Scientist: This site on the nitrogen fixation protein NifZ mixes greasy side chains with acids and arginines, across both strands and loops. How does a nanobody cover the nonpolar parts while satisfying the polar ones?

The target sequence is: MAYRVGDRVRAAQALGNGDRRIPQGRAGRVLRVDEGLFRTTYAVEFAAGLLDDSAILTDLSEENLEPGDGW

The starting nanobody is: QVQLVESGGGSVQAGGSLRLSCAASGRTDGLAAAAWFRQAPGKERENVAVIVLDSGSTYYAESVKGRFTISRDNAKNTVYLQMNSLKPEDTAVYYCAAVNDGFVILGRPESYDYWGQGTQVTVSS

The two are predicted to dock like this:
Amino acid sequence: MAYRVGDRVRAAQALGNGDRRIPQGRAGRVLRVDEGLFRTTYAVEFAAGLLDDSAILTDLSEENLEPGDGW
Amino acid sequence: QVQLVESGGGSVQAGGSLRLSCAASGRTDGLAAAAWFRQAPGKERENVAVIVLDSGSTYYAESVKGRFTISRDNAKNTVYLQMNSLKPEDTAVYYCAAVNDGFVILGRPESYDYWGQGTQVTVSS
């Protein structure tokens, strides 16, 4: 069930906190897979076409993501 | 630590072109994004362009789309801003910015940890 670089994903729940949030369901693409000693984490680019709506989040777990369907 | 140094600013007539460079040194291997911001007198700093370094994805402010191009040369740790069809309203101090991993809202200056000292661009009519 691991994700690979380039995979299309969605936020499985709202990510971030306070003023910095990505809503559940926001489409993204896996930028990097970081395989650590105890867990695998992901960096994801959540692009919305607008600078203020687009973000990079790192250190995400598999449970923070769900498979993206074709967009 | 990362140090950023901008260059390439100057004066040009409207319709002209300039190319800005942003040379990075230090621990650059962890950078996630680089961006250009600008600040005109009496105005707030605004984003001009962003490049996501892992993917090469680029983003632009609406006011510069089609005229400005952000790019990079990884071998030189340098990010560029090619500015074509310059207008008087492009006059500003241009800043290079960069950030490591984290939660990065691409257009917000608060997302960026490293900043150059700026280079002046002046476009006369």
């Amino acid at each position: 069930m691991a994700y690979r670089v380039g995979d299309r994903v969605r936020a499985a729940q709202a990510l971030g906190n306070g003023d910095r949030r990505i809503p559940q369901g926001r489409a993204g693409r896996v930028l990097r897979v970081d395989e650590g000693l105890f867990r695998t984490t992901y960096a994801v680019e959540f692009a919305a076409g607008l600078l203020d709506d687009s973000a990079i989040l790192t250190d995400l777990s598999e449970e923070n993501l769900e498979p993206g369907d074709g967009w | 630590q990362v140090q950023l140094v901008e260059s390439g600013g100057g004066s040009v007539q409207a319709g002209g072109s300039l190319r800005l460079s942003c040379a990075a040194s230090g621990r650059t291997d962890g950078l996630a994004a680089a961006a250009w911001f600008r600040q005109a007198p009496g105005k707030e700093r605004e984003n001009v362009a962003v490049i996501v370094l892992d993917s090469g994805s680029t983003y632009y402010a609406e006011s510069v789309k089609g005229r400005f191009t952000i790019s990079r040369d990884n071998a030189k740790n340098t990010v560029y801003l090619q500015m074509n069809s310059l207008k008087p309203e492009d006059t500003a101090v241009y800043y290079c910015a960069a950030v490591n991993d984290g939660f990065v809202i691409l257009g917000r200056p608060e997302s960026y940890d490293y900043w150059g000292q700026g280079t002046q661009v002046t476009v006369s009519s």

Colleague: The structures and binding effects here all come from computation, not from measurement. Numbering is sequential along each chain, not by an antibody scheme. Every mutation is in the nanobody, and each mutant is compared with the baseline, the best design so far.

Scientist: What does R108P do in CDR3?

Colleague: It is predicted to weaken binding, and the mutant has no reliable pose. R108 only grazes target D19, so its contacts explain little. Proline may restrict the loop's shape.

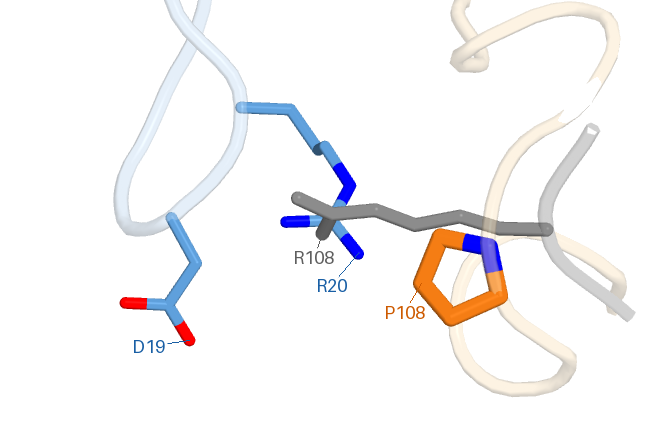
R108P near target D19 and R20, with the old side chain gray, the new one orange and target residues blue. Dashes in these pictures mark polar contacts in a single prediction; only those that persist from model to model count as bonds in the text.

Scientist: And A32G/R108W, spanning CDR1 and CDR3?

Colleague: That pair is predicted to be harmful, with no dependable placement. Binder A32 only brushes target I56, as R108 does target D19. Such faint contacts don't account for the result.

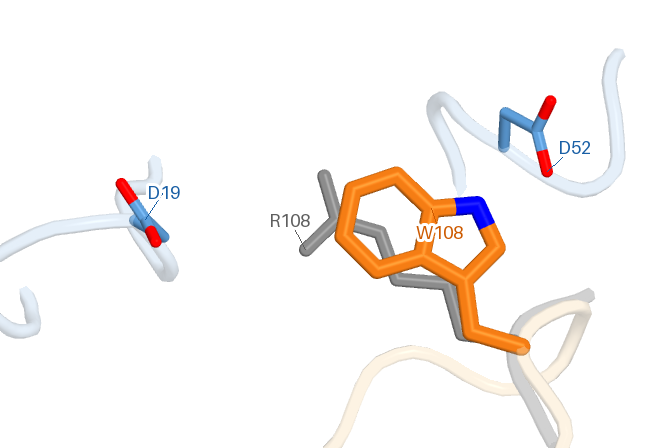
R108W near target D19 and D52, laid onto the baseline pose.

Scientist: What about V52A in CDR2?

Colleague: It is predicted to impair binding. The valine rests against target L31, E45 and I56, while the alanine mutant's pose is uncertain. A lone methyl is probably too small to cover that patch.

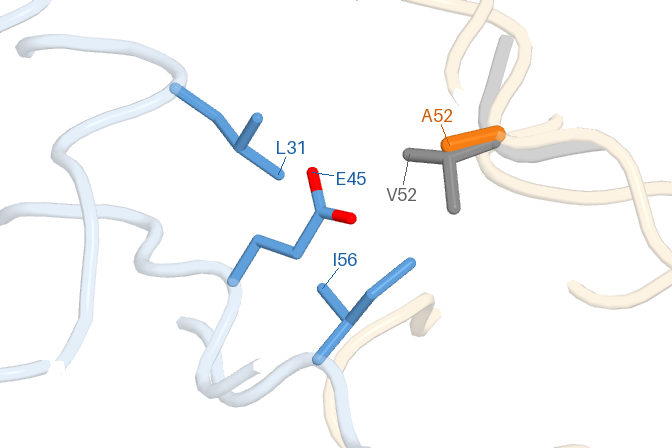
V52A near target L31, E45 and I56, laid onto the baseline pose.

Scientist: How does D101Q/G102H fare in CDR3?

Colleague: It is inferior by the score and cannot be placed with confidence. D101 forms a salt bridge with target R32, and G102 hydrogen-bonds through its backbone to target T58. Histidine may crowd that close approach, but the mutations aren't separated.

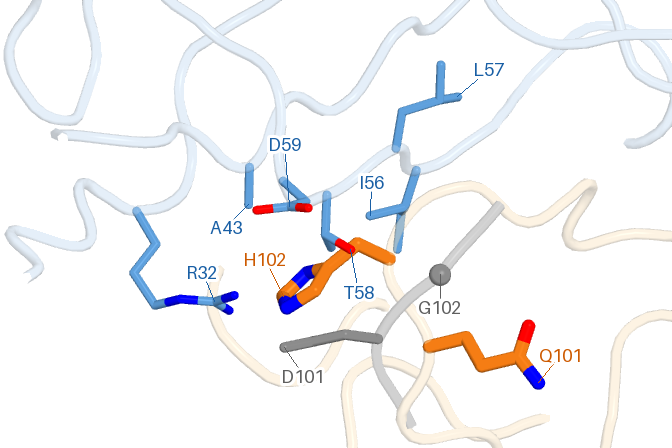
D101Q/G102H near target R32, L57 and T58, laid onto the baseline pose.

Scientist: Suppose we make Y59M/F103Y/L106P.

Colleague: Binding is predicted to diminish, and no clear pose emerges. Y59 in CDR2 hydrogen-bonds to target E45, which methionine cannot readily do. In CDR3, F103 nestles among target G16, R20, R21, I22 and L57, and L106 pairs backbones with target S54. Proline lacks a backbone NH, though any of these changes could be responsible.

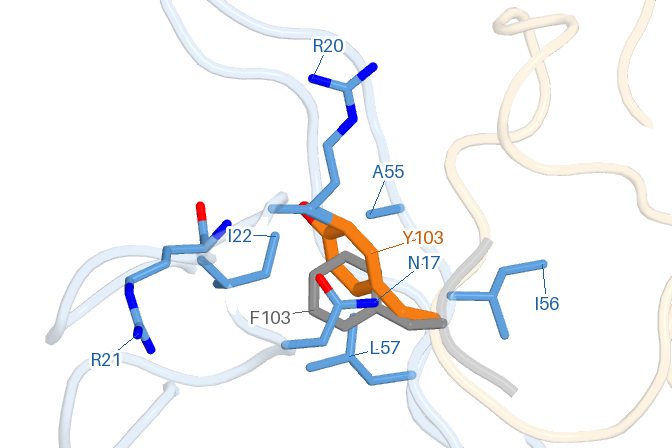
F103Y near target R20, R21, I22 and L57.

Scientist: What happens with A32W/I105Y?

Colleague: This mutant is predicted to weaken binding, and its position is unresolved. Binder A32 lies near target I56, and I105 in CDR3 leans on target D52. Either large ring might be hard to accommodate.

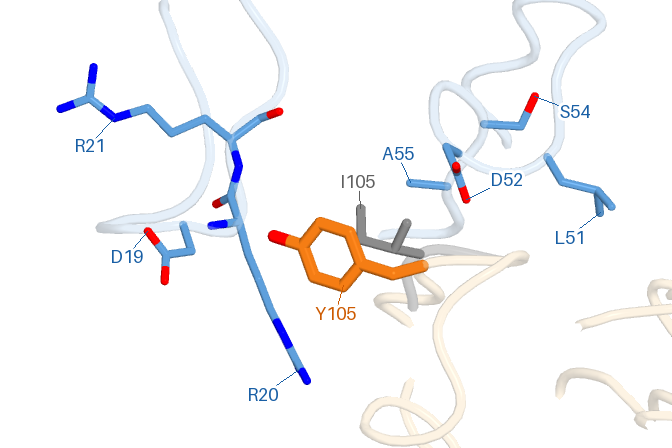
I105Y near target R20, D52 and A55, laid onto the baseline pose.

Scientist: And S55A in CDR2?

Colleague: It is predicted to be harmful, leaving no trustworthy pose. Binder S55 hydrogen-bonds to target E45, as do binder S57 and Y59. Alanine removes only the hydroxyl, which suggests that the acid needs this partner.

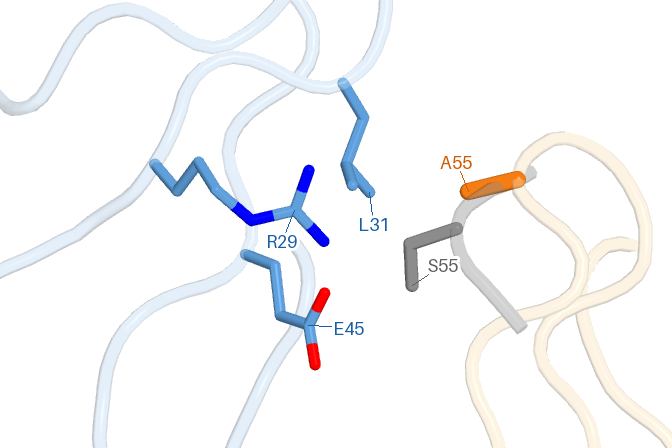
S55A near target R29, L31 and E45.

Scientist: What about L106T?

Colleague: Binding is predicted to be impaired, again without a settled pose. Besides its backbone bond, L106 lies against target S54 and I56. Threonine is shorter and more polar, so it probably covers I56 less well.

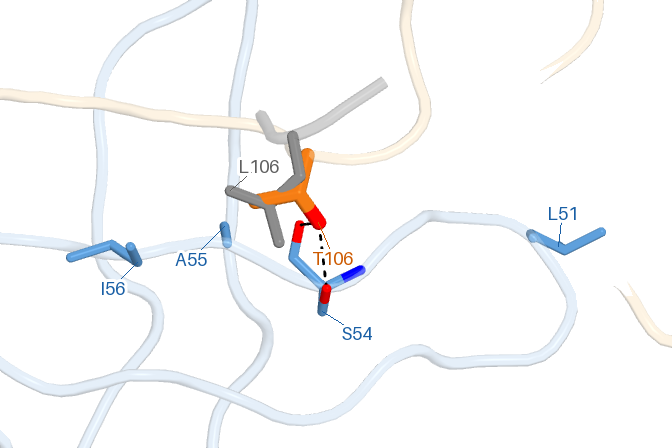
L106T near target S54, A55 and I56.

Scientist: What does D101E give?

Colleague: It is predicted to improve binding and becomes the baseline. Glutamate keeps the packing against target T58 but loses the salt bridge to target R32. The contacts don't explain the gain, though the bridge seems dispensable.

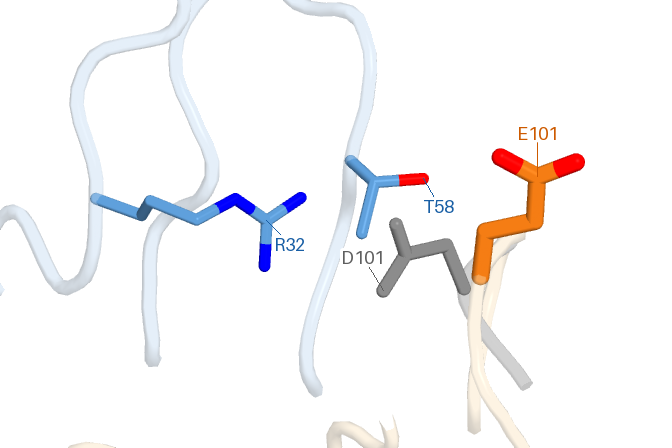
D101E near target R32 and T58.

Scientist: From there, how does I105F do?

Colleague: It is inferior by the score. The ring trades target D52 for target R20, R21, I22 and A55, and E101 gains a salt bridge to target R32. But F103 loses its packing on target R20 and R21, and V52 leaves target L31. The phenylalanines may compete for one surface.

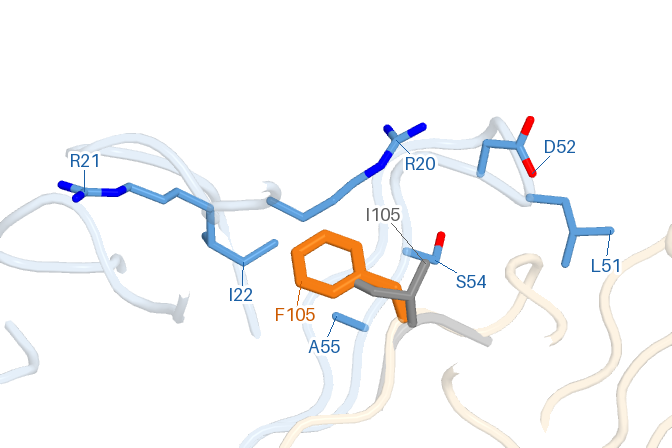
I105F near target R20, R21, I22 and A55.

Scientist: And D54L/D113N?

Colleague: Together they are predicted to boost binding, so both carry forward. Position 54 in CDR2 gives up its salt bridge to target R32 but stays against target L31, a natural partner for leucine. Position 113 in CDR3 has no lasting contact before or after. Better nonpolar packing is plausible, but neither mutation is isolated.

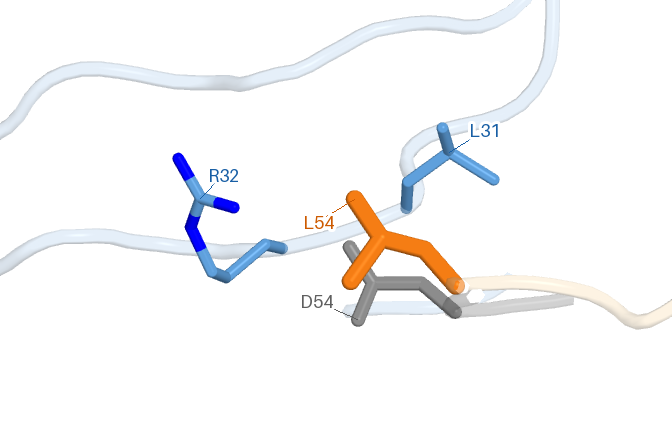
D54L near target L31 and R32.

Scientist: What comes of Y59T/G102N/F103V?

Colleague: It is predicted to weaken binding sharply, with no credible pose. Threonine probably cannot reach target E45 as tyrosine does, asparagine adds bulk beside target T58, and valine offers much less surface to the target's R20 loop. Their shares of the loss are unknown.

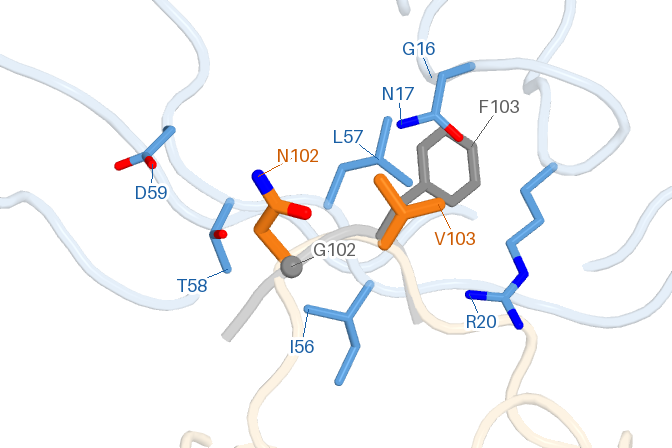
G102N/F103V near target G16, R20, L57 and T58.

Scientist: How about G102S/L106V?

Colleague: That is far inferior by the score. The backbone pairings with target T58 and S54 survive, but position 102 loses its additional bond to T58, and valine no longer reaches target A55 or I56. Binder N47 and V50 also lose target L51, and V52 loses target E45. Backbone pairing alone appears insufficient.

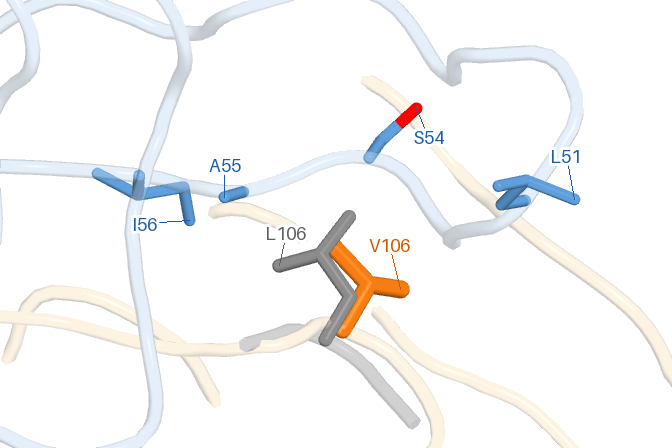
L106V near target L51, S54, A55 and I56.

Scientist: What about I105R/G107T/S111D, all in CDR3?

Colleague: The set is predicted to strengthen binding and becomes the baseline. Where isoleucine lay against target R20 and D52, R105 forms a salt bridge with target D19 and hydrogen-bonds to its backbone. It still lies against R20, despite their like charges, and D111 turns a faint touch on R20 into a salt bridge.

T107 swaps a backbone bond with target L51 for a hydrogen bond to target D53. Binder N47, V50 and Y59 release L51, and Y59 gains a bond to target S54. Matching the loop's charges may outweigh the lost packing, but the credit belongs to the group.

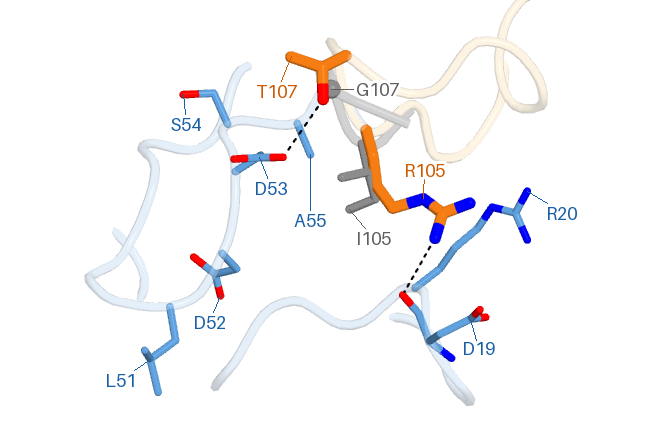
I105R/G107T near target D19, R20, L51 and D53.

Scientist: What does A33M/L54I/N100W do to that baseline?

Colleague: It is predicted to be very harmful, and the pose becomes unreliable. Binder A33 in CDR1 skims target I56, N100 in CDR3 skims target R32 and T58, and L54 sits against target L31 and R32. Added bulk or altered branching could spoil the fit.

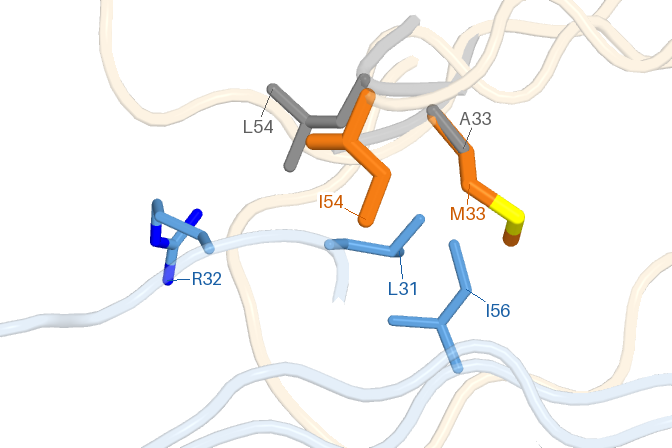
A33M/L54I near target L31, R32 and I56, laid onto the baseline pose.

Scientist: And R108P in this background?

Colleague: It is predicted to diminish binding greatly. Neither residue holds a steady contact, yet V52 loses target L31 and Y59 loses its bond to target S54, while E101 bridges to target R32. The effect seems indirect, perhaps through loop shape.

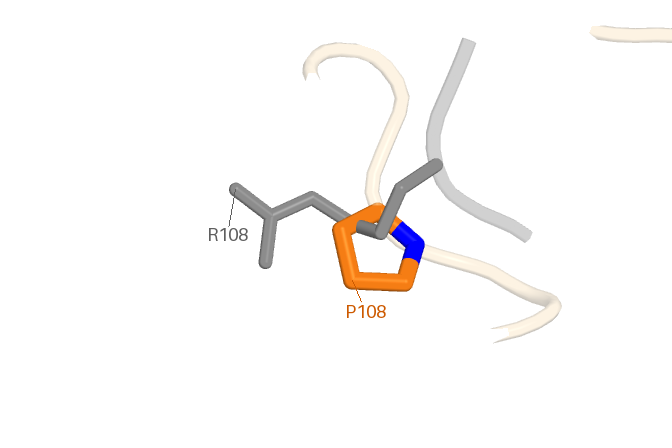
R108P, with no target residue close enough to be drawn.

Scientist: What about R105F?

Colleague: It is predicted to impair binding. Phenylalanine touches target R20, I22, D53 and A55 but gives up the bonds to target D19. New contacts from Y59, E101 and L106 come with V52 losing target L31 and E45, and Y59 losing its bond to target S54. Arginine's charge pairing appears more useful here than a ring.

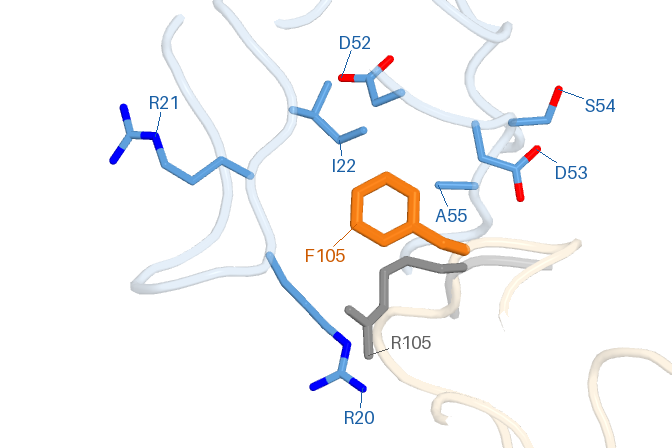
R105F near target R20, I22, D53 and A55.

Scientist: How does G30S/L54Y/N100Y compare?

Colleague: It is much inferior by the score. Binder position 30 in CDR1 keeps its backbone bond to target R32, position 54 still meets target L31 and R32, and position 100 still grazes target R32 and T58. Unchanged contacts leave this result unexplained.

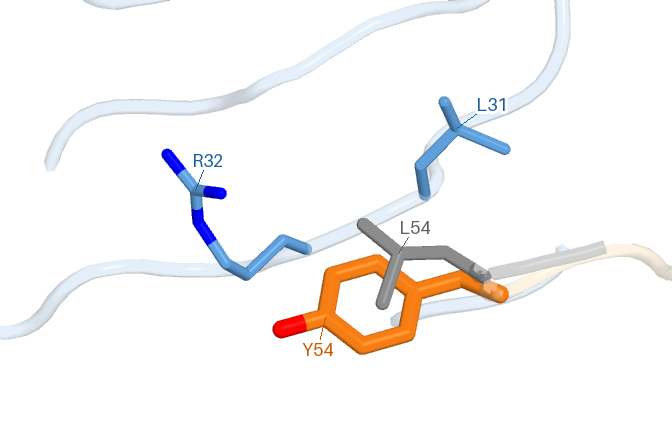
L54Y near target L31 and R32.

Scientist: And R105F/R108P together?

Colleague: They are predicted to weaken binding severely, consistent with each alone. F105 leaves target D19 for packing on target R20, R21, I22 and A55, while P108 just brushes R20. E101 bridges to target R32, but V52 again loses target L31 and Y59 its bond to target S54.

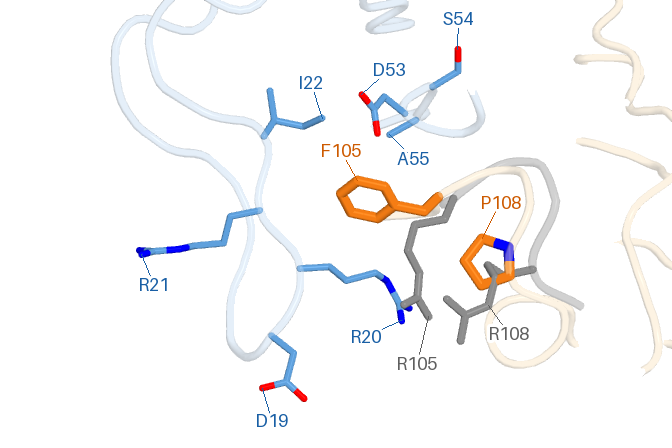
R105F/R108P near target D19, R20, I22 and A55.

Scientist: Which design is best overall?

Colleague: The one carrying D54L/D101E/I105R/G107T/S111D/D113N. It is far superior to the start by the score, and its interface is modelled with confidence.

Its sequence is: QVQLVESGGGSVQAGGSLRLSCAASGRTDGLAAAAWFRQAPGKERENVAVIVLLSGSTYYAESVKGRFTISRDNAKNTVYLQMNSLKPEDTAVYYCAAVNEGFVRLTRPEDYNYWGQGTQVTVSS

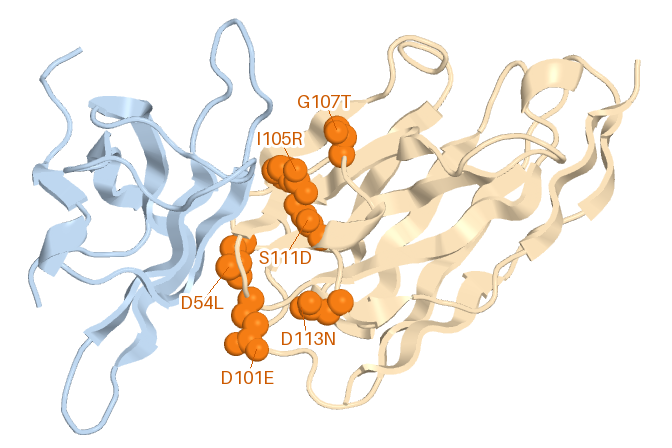
The whole final complex, with the target pale blue, the binder pale orange and side chains that differ from the start as orange spheres.

Scientist: So what does this target want from a binder?

Colleague: The predictions favor a CDR3 whose backbone pairs with target T58, I56 and S54 through G102, V104 and L106. They favor nonpolar cover from binder V52, L54 and L106 over target L31 and I56, with F103 against target I22 and L57. Target E45 is best served by the hydroxyls of binder S55, S57 and Y59. Binder R105 and D111 complement target D19 and R20, in a combination that includes T107 bonding to target D53. Glutamate is preferred to aspartate at binder position 101.

They disfavor shrinking binder V52 or L106, removing the S55 hydroxyl, and placing phenylalanine at 105 or proline at 108. Replacing G102 or F103 also fares poorly, though only ever alongside other mutations. A salt bridge to target R32 is not worth pursuing for its own sake, since several inferior mutants have one and the best design does not.